# Mutational analysis of a nanobody designed against a conserved plasmid protein

The target was a conserved plasmid protein from Treponema primitia.

Target sequence: MGYEIRFLDSALEDVDSIIVYLSQFYPSTPQKFLDALERCTVNLKNNPVMYALYPDNPAFRRVVLSDYLVFYKVDEEKSLVEIYRILHGSRNLSQNIPEQGSQ

Starting nanobody (VHH), numbered sequentially along the chain: EVQLVESGGGLVQPGGSLRLSCAASGFTNSDASMAWFRQAPGKEREGVSGIDTDSGTTYYADSVKGRFTISSDNAKNTVYLQMNSLRPEDTAVYYCARAKLYGVDSLRLRLYPYWGKGTLVTVSS

Modelled complex:
Amino acid sequence: MGYEIRFLDSALEDVDSIIVYLSQFYPSTPQKFLDALERCTVNLKNNPVMYALYPDNPAFRRVVLSDYLVFYKVDEEKSLVEIYRILHGSRNLSQNIPEQGSQ
Amino acid sequence: EVQLVESGGGLVQPGGSLRLSCAASGFTNSDASMAWFRQAPGKEREGVSGIDTDSGTTYYADSVKGRFTISSDNAKNTVYLQMNSLRPEDTAVYYCARAKLYGVDSLRLRLYPYWGKGTLVTVSS
């Protein structure tokens, strides 16, 4: 009876790019990333508000997965979690996630 | 041990039909995004159709829309591909694949770490 999880196309593009990048290293590295992401989606299915609102744009919530950040929204009316982006914890987050005023 | 086992491939005349099956076993999470991919000789592997066994959402490559239907029988951990109005360009090895994630609405090949060994479909007179 949990929420439905849906990855938006932008998030799937992010996953694909991350897998390509991580494949340059030890063969288990992309697998470890996917395992962590899978566990994250199980948590979200059971408790979609488990993770904090993103201060720079509170329309989103943010999960920290090692070096990556998962940005998602909860649609309570549809019982739906939409995963929008999965970004490396880079200094340029504002360029990839629109800022909202914090006031 | 995780396994995906395809069956139902064969030789069929143009305009004919085949139904492929993919039985999944050994997975601890029964819900996943499942897909069919195909590879014709000398070509890259391409996505055909997918289904999310949790939500029942289906998706298709444009080249097969209206001719192929994907479905699942969750009680049997089996996914099916009904292929109608087959054409010579559908000749390929068809692979069943499984994502680690559910909620994946995409035929992006790298999202599918688990693969069967494939079943050959030949459409020829």

All structures and binding outcomes were computed predictions, not measurements.

## 1. S106T/R108Y

In the binder's CDR3, S106 grazed target L12, and R108 formed salt bridges with target D9 and E13. With S106T/R108Y applied, predicted binding was reduced relative to the starting design, which remained the incumbent.

T106 rested on target L12 and Y108 on E13, but the salt bridges were gone, as was a backbone hydrogen bond between binder G103 and target F7. Removing a positive charge from this acidic helix probably contributed, although the mutations were not separated.

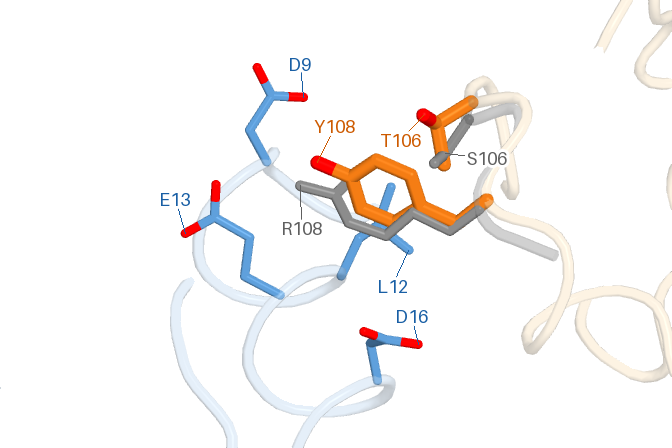
S106T/R108Y near target D9, L12, E13 and D16, with old side chains in gray, new ones in orange and target residues in blue. Throughout, dashed lines are the polar contacts of just the one model drawn; a bond that most other predictions lack is treated as absent in the text.

## 2. Y102I/P113K

Binder Y102 lay against target I5, V42 and K45 and hydrogen-bonded to the T41 backbone, while P113, also in CDR3, had no stable contact. The binder with Y102I/P113K was predicted to outbind the incumbent and replaced it.

I102 packed against target I5, T41 and K45, K113 hydrogen-bonded to target Q31, and binder D105 gained a salt bridge with target R6. A compact aliphatic side chain may have suited the space between the target's strand and helix, but the new polar contacts could also explain the gain.

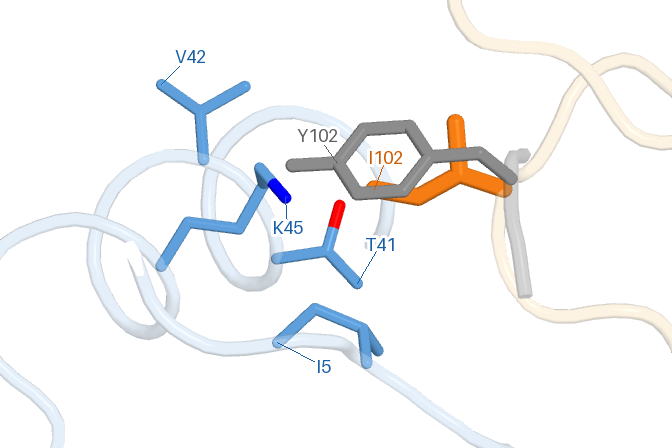
Y102I among target I5, T41, V42 and K45.

## 3. K100G/R110N

In CDR3, K100 touched target L34 and paired with D35 and E38, while R110 paired with target D16 and lay across I19 and V20. After K100G/R110N, the complex was expected to form less readily, and the incumbent was kept.

G100 only brushed target E38, and N110 retained I19 alone. Binder K113 took up a salt bridge with target D35, which apparently did not offset the loss of both basic side chains from an acidic surface.

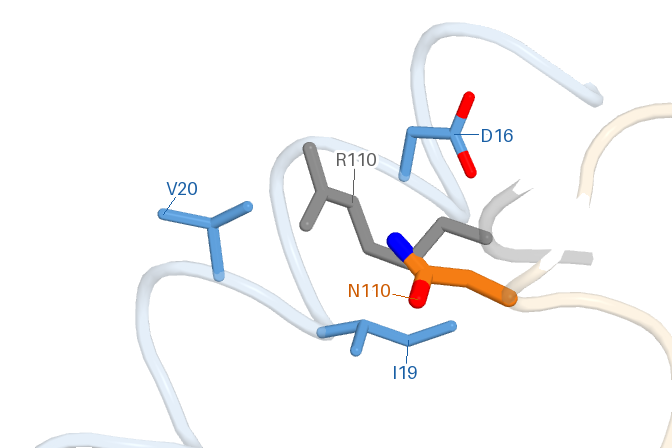
R110N beside target D16, I19 and V20.

## 4. G103E/V104L

Binder G103 in CDR3 shared a backbone hydrogen bond with F7 on the target's strand, and its neighbor V104 touched target L12. Once G103E/V104L was introduced, the nanobody became a far weaker binder in the prediction and was discarded.

No reliable binding arrangement emerged, so new contacts could not be assigned. A side chain at position 103 may have obstructed the close approach of the backbones.

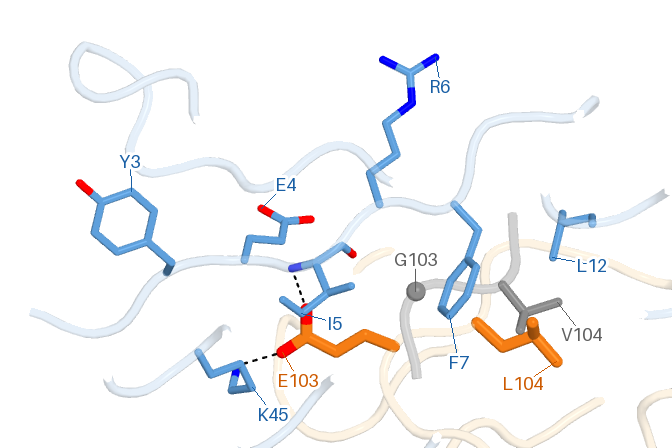
G103E/V104L with target Y3 through F7, L12 and K45.

## 5. G103E/D105W/K113T

Binder G103 bonded to the target F7 backbone, D105 paired with target R6, and K113 hydrogen-bonded to target Q31. Introduced into the incumbent, G103E/D105W/K113T was a large setback for predicted binding and was not retained.

E103 reached target K45 and the I5 backbone but sat close to the like charge of E4, and binder D54 lost its own salt bridge with K45. W105 lay against target R6, while T113 scarcely reached the target. Both G103E mutants fared poorly, suggesting that glutamate was unsuitable here, though neither isolated it.

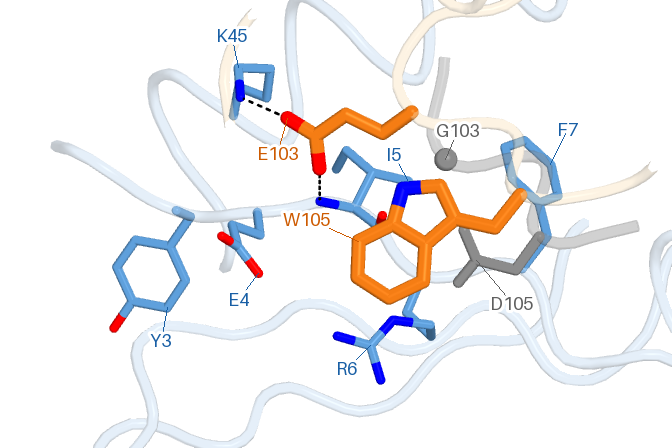
G103E/D105W with target Y3 through F7 and K45.

## 6. K100G/L101F/K113P

Binder K100 formed salt bridges with target D35 and E38, L101 sat among target F7, L34, L37 and E38, and K113 bonded to target Q31. With K100G/L101F/K113P applied, modelled binding was enhanced, and this mutant became the incumbent.

F101 kept the leucine's contacts and extended to target L12 and V15, while the restored P113 settled on target Q31 and L34. G100 made little contact, but binder R98 now paired with target E38, R108 regained its bridge to E13, and Y114 bonded to Q31. Contacts from binder G103, V104 and D105 were lost. Fuller packing of the hydrophobic surface between the helices plausibly helped. K100G had also appeared in the unfavorable mutant 3, so its own effect remained uncertain.

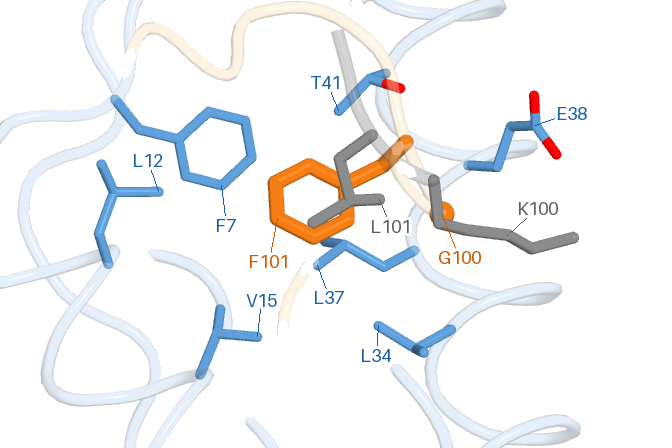
K100G/L101F with target F7, L12, V15, L34, L37 and E38.

## 7. G100F/Y114L

Binder G100 lightly contacted target L34 and E38, and Y114, at the end of CDR3, hydrogen-bonded to target Q31. After G100F/Y114L, the complex was predicted to form much less readily, so the incumbent stood.

F100 lay on target L34, and L114 found no lasting partner. Binder F101 lost target L12 and L34, and R98 lost its salt bridge with target E38. The added ring may have displaced its neighbors, compounding the loss of the tyrosine's hydrogen bond.

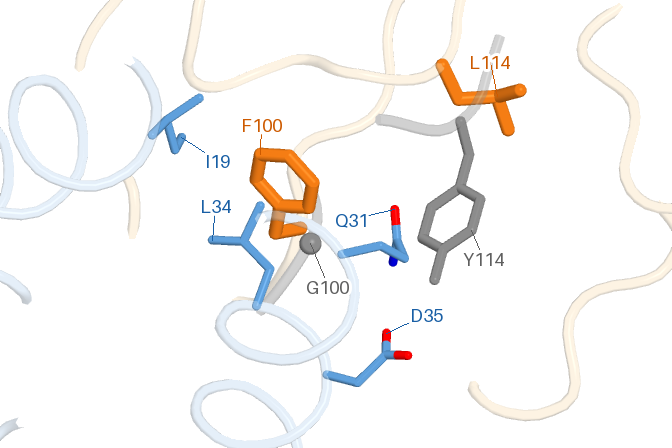
G100F/Y114L near target I19, Q31, L34 and D35.

## 8. R110M/P113S/Y114L

Binder R110 engaged target D16, I19 and V20, P113 rested on target Q31 and L34, and Y114 bonded to Q31. Once R110M/P113S/Y114L was introduced, the nanobody became a much weaker predicted binder and was set aside.

The mutant could not be placed on the target with confidence. Giving up a salt bridge, the proline's rigidity and a hydrogen bond together may have left this end of CDR3 poorly anchored.

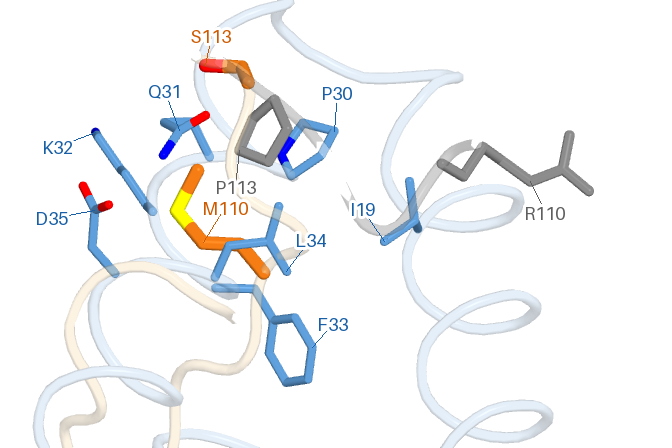
R110M/P113S superimposed on the incumbent's pose, with target I19 and P30 through D35.

## 9. D31G/D52N

Binder D31 in CDR1 touched target K45, and D52 in CDR2 lay near target E4, which is also negatively charged. Introduced into this binder, D31G/D52N was an improvement for computed binding and was carried forward.

G31 had no persistent contact, N52 just reached target I5, and binder R108 added packing against target E13. Relief of the repulsion with E4 was a likely explanation, although a contribution from D31G could not be excluded.

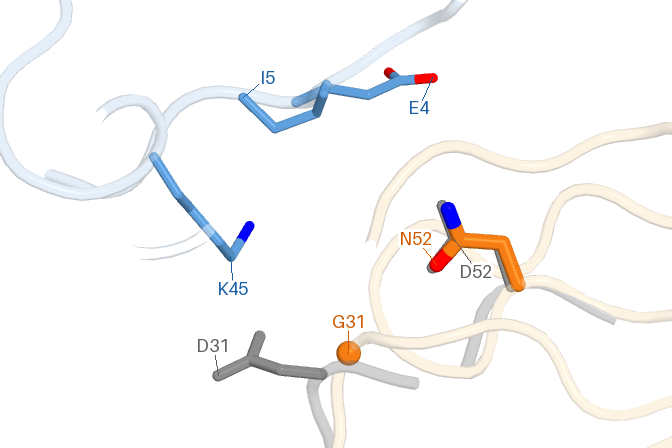
D31G/D52N near target E4, I5 and K45.

## 10. G103L/L111E

In the new incumbent, G103 again bonded to the target F7 backbone, and L111 in CDR3 covered target L12 and V15. With G103L/L111E applied, predicted binding was sharply reduced, and the mutations were dropped.

The modelled complex was too uncertain for its contacts to be interpreted. Crowding at the strand and a charge placed against hydrophobic residues were both plausible causes.

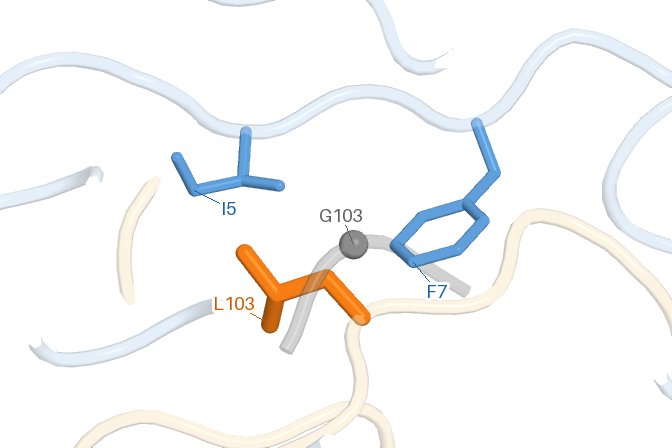
G103L overlaid on the incumbent's pose, beside target I5 and F7.

## 11. D105W/P113L/Y114K

Binder D105 skimmed target F7 and L12, P113 contacted target Q31 and L34, and Y114 bonded to Q31. The binder with D105W/P113L/Y114K was predicted to underperform the incumbent by a wide margin and was not adopted.

W105 lay against target E4 and R6, L113 kept only L34, and K114 made no stable contact. The salt bridge from binder R98 to target E38 and the backbone hydrogen bond from binder I102 to target T41 also disappeared. New packing on the strand seemingly could not compensate for a looser hold on the helix.

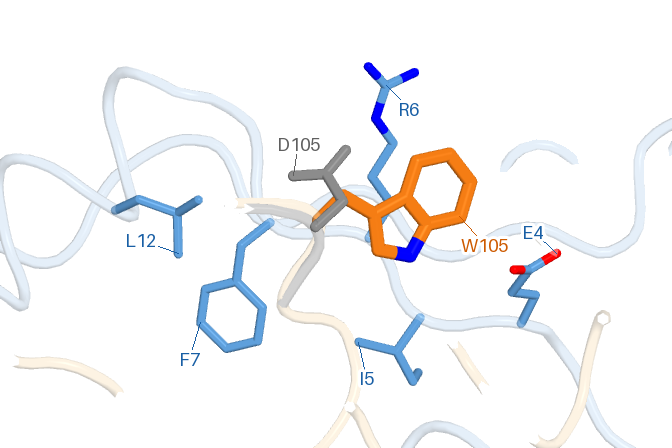
D105W with target E4 through F7 and L12.

## 12. R98K/G100P

Binder R98, near the start of CDR3, paired with target E38, and G100 grazed target L34 and E38. After R98K/G100P, the complex was expected to form far less readily, leaving the incumbent unchanged.

K98 kept the charge but not the salt bridge. P100 touched target L34, while binder F101 lost L12 and L34, and I102 lost its backbone bond to target T41. Lysine may have lacked arginine's reach, or proline may have distorted the loop.

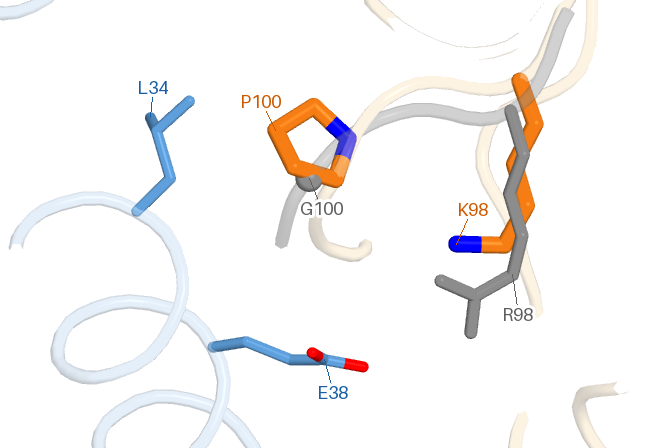
R98K/G100P beside target L34 and E38.

## 13. G100F/F101L/R108D

Binder G100 made only marginal contact, F101 spanned target F7, L12, V15, L34, L37 and E38, and R108 paired with target D9 and E13. Once G100F/F101L/R108D was introduced, the nanobody was modelled as a far weaker binder and was rejected.

No dependable pose was obtained. Bulk at position 100, a smaller side chain at 101 and an aspartate facing the acidic helix could each have contributed.

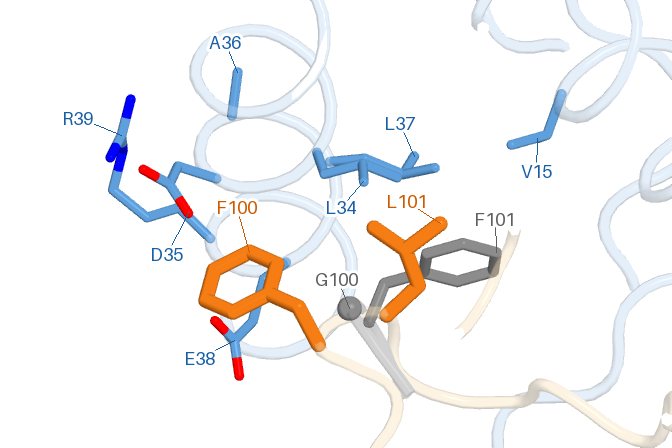
G100F/F101L placed on the incumbent's pose, with target V15 and L34 through R39.

## 14. D54Q/P113N

Binder D54 in CDR2 formed a salt bridge with target K45, and P113 lay on target Q31 and L34. Introduced into the incumbent, D54Q/P113N was a setback for predicted binding and was not kept.

Q54 touched target E4 and hydrogen-bonded to K45 and the I5 backbone. N113 contacted target L34 and bonded to Q31, while binder Y114 lost its bond to that residue. The new hydrogen bonds were perhaps worth less than the charge pair and the rigid proline they replaced.

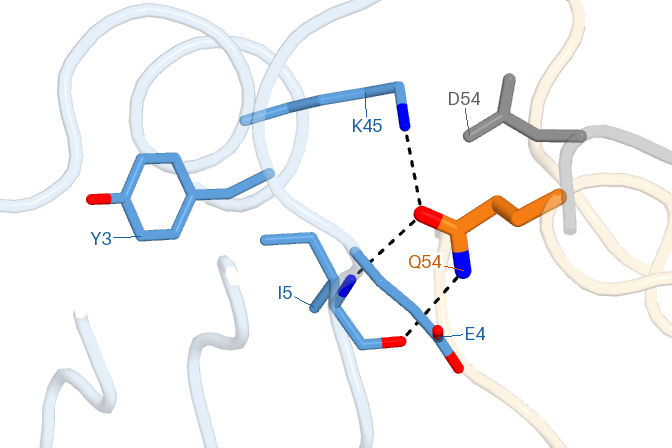
D54Q with target Y3, E4, I5 and K45.

## 15. F101W/L111H

Binder F101 occupied the hydrophobic surface between the target's helices, sharing target L12 and V15 with binder L111. With F101W/L111H applied, computed binding was greatly reduced, and the incumbent was retained.

W101 kept the phenylalanine's partners except L12. H111 touched L12 and bonded to its backbone but lost V15, and binder R108 lost its salt bridge with target D9. A larger ring beside a more polar neighbor probably fitted this patch less well.

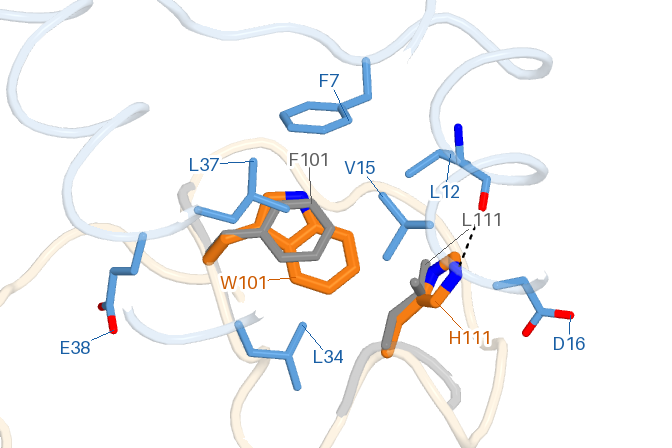
F101W/L111H among target F7, L12, V15, D16, L34, L37 and E38.

## 16. G100F/R108Y

Binder G100 brushed target L34 and E38, and R108 formed salt bridges with target D9 and E13. The binder with G100F/R108Y fell far short of the incumbent in predicted binding and was discarded.

F100 lay on target Q31 and L34, and Y108 met target L12 in place of the acidic residues. Binder R98 lost target E38, and F101 lost target L12 and V15. These changes echoed mutants 1 and 7, suggesting that lost charge pairing and a displaced F101 both mattered.

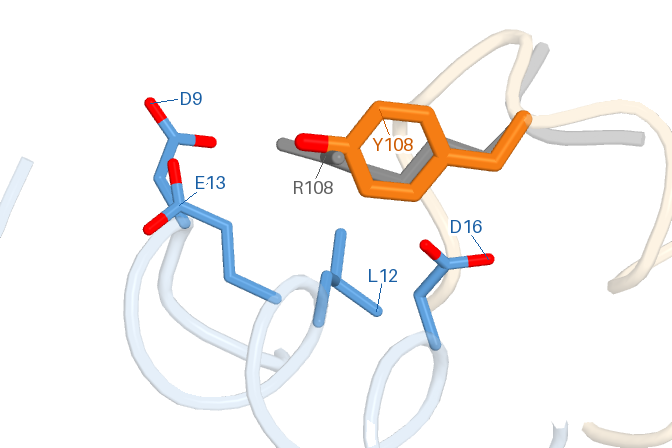
R108Y near target D9, L12, E13 and D16.

## 17. R98F/I102V

Binder R98 paired with target E38, while I102 contacted target I5, T41 and V42 and bonded to T41 through its own backbone. After R98F/I102V, the complex was predicted to form less readily, and the incumbent remained.

F98 had no consistent partner. V102 kept target I5 and T41, including the hydrogen bond, but no longer reached V42, and binder F101 lost target L12 and V15. The missing salt bridge and thinner packing were both likely contributors.

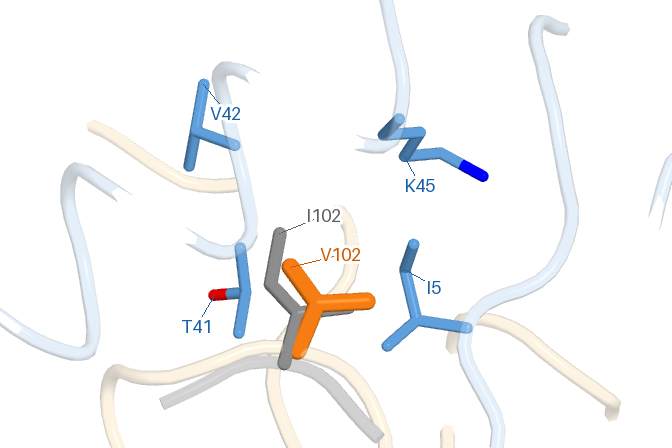
I102V among target I5, T41, V42 and K45.

## Final design and interface preferences

The best design was mutant 9, which accumulated D31G/D52N/K100G/L101F/Y102I, with position 113 returned to proline. It was predicted to bind far better than the starting nanobody, and its interface was modelled with confidence.

Final sequence: EVQLVESGGGLVQPGGSLRLSCAASGFTNSGASMAWFRQAPGKEREGVSGINTDSGTTYYADSVKGRFTISSDNAKNTVYLQMNSLRPEDTAVYYCARAGFIGVDSLRLRLYPYWGKGTLVTVSS

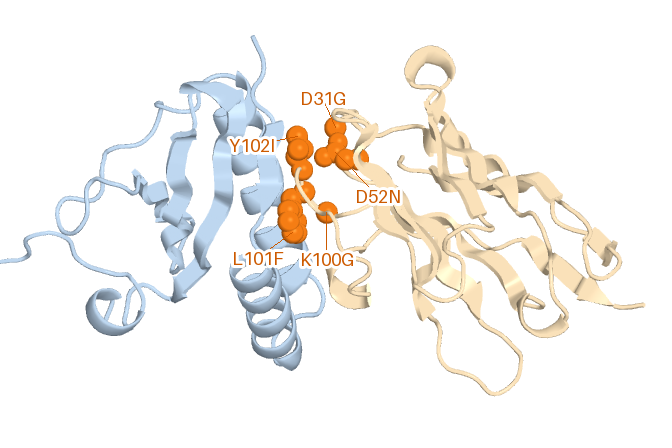
The final complex, with the target in pale blue, the binder in pale orange and side chains differing from the start as orange spheres.

The predictions favored a hydrophobic center supplied by CDR3: phenylalanine at 101 between the target's helices, isoleucine at 102 against target I5, T41 and V42, and leucine at 111 over target L12 and V15. Around it, they favored complementary charges, with binder R98 facing target E38, R108 facing D9 and E13, R110 facing D16, and D54 facing K45. Binder P113 and Y114 held the edge at target Q31, and a neutral residue at 52 appeared preferable beside target E4.

Because mutations were always combined, preferences at single positions remained inferences. Within that limit, the predictions favored glycine at binder position 100, where phenylalanine and proline accompanied poorer F101 packing, and at 103, where the backbone met target F7. They argued against replacing the interface arginines or Y114, enlarging F101 to tryptophan, and placing a polar or charged side chain at 111.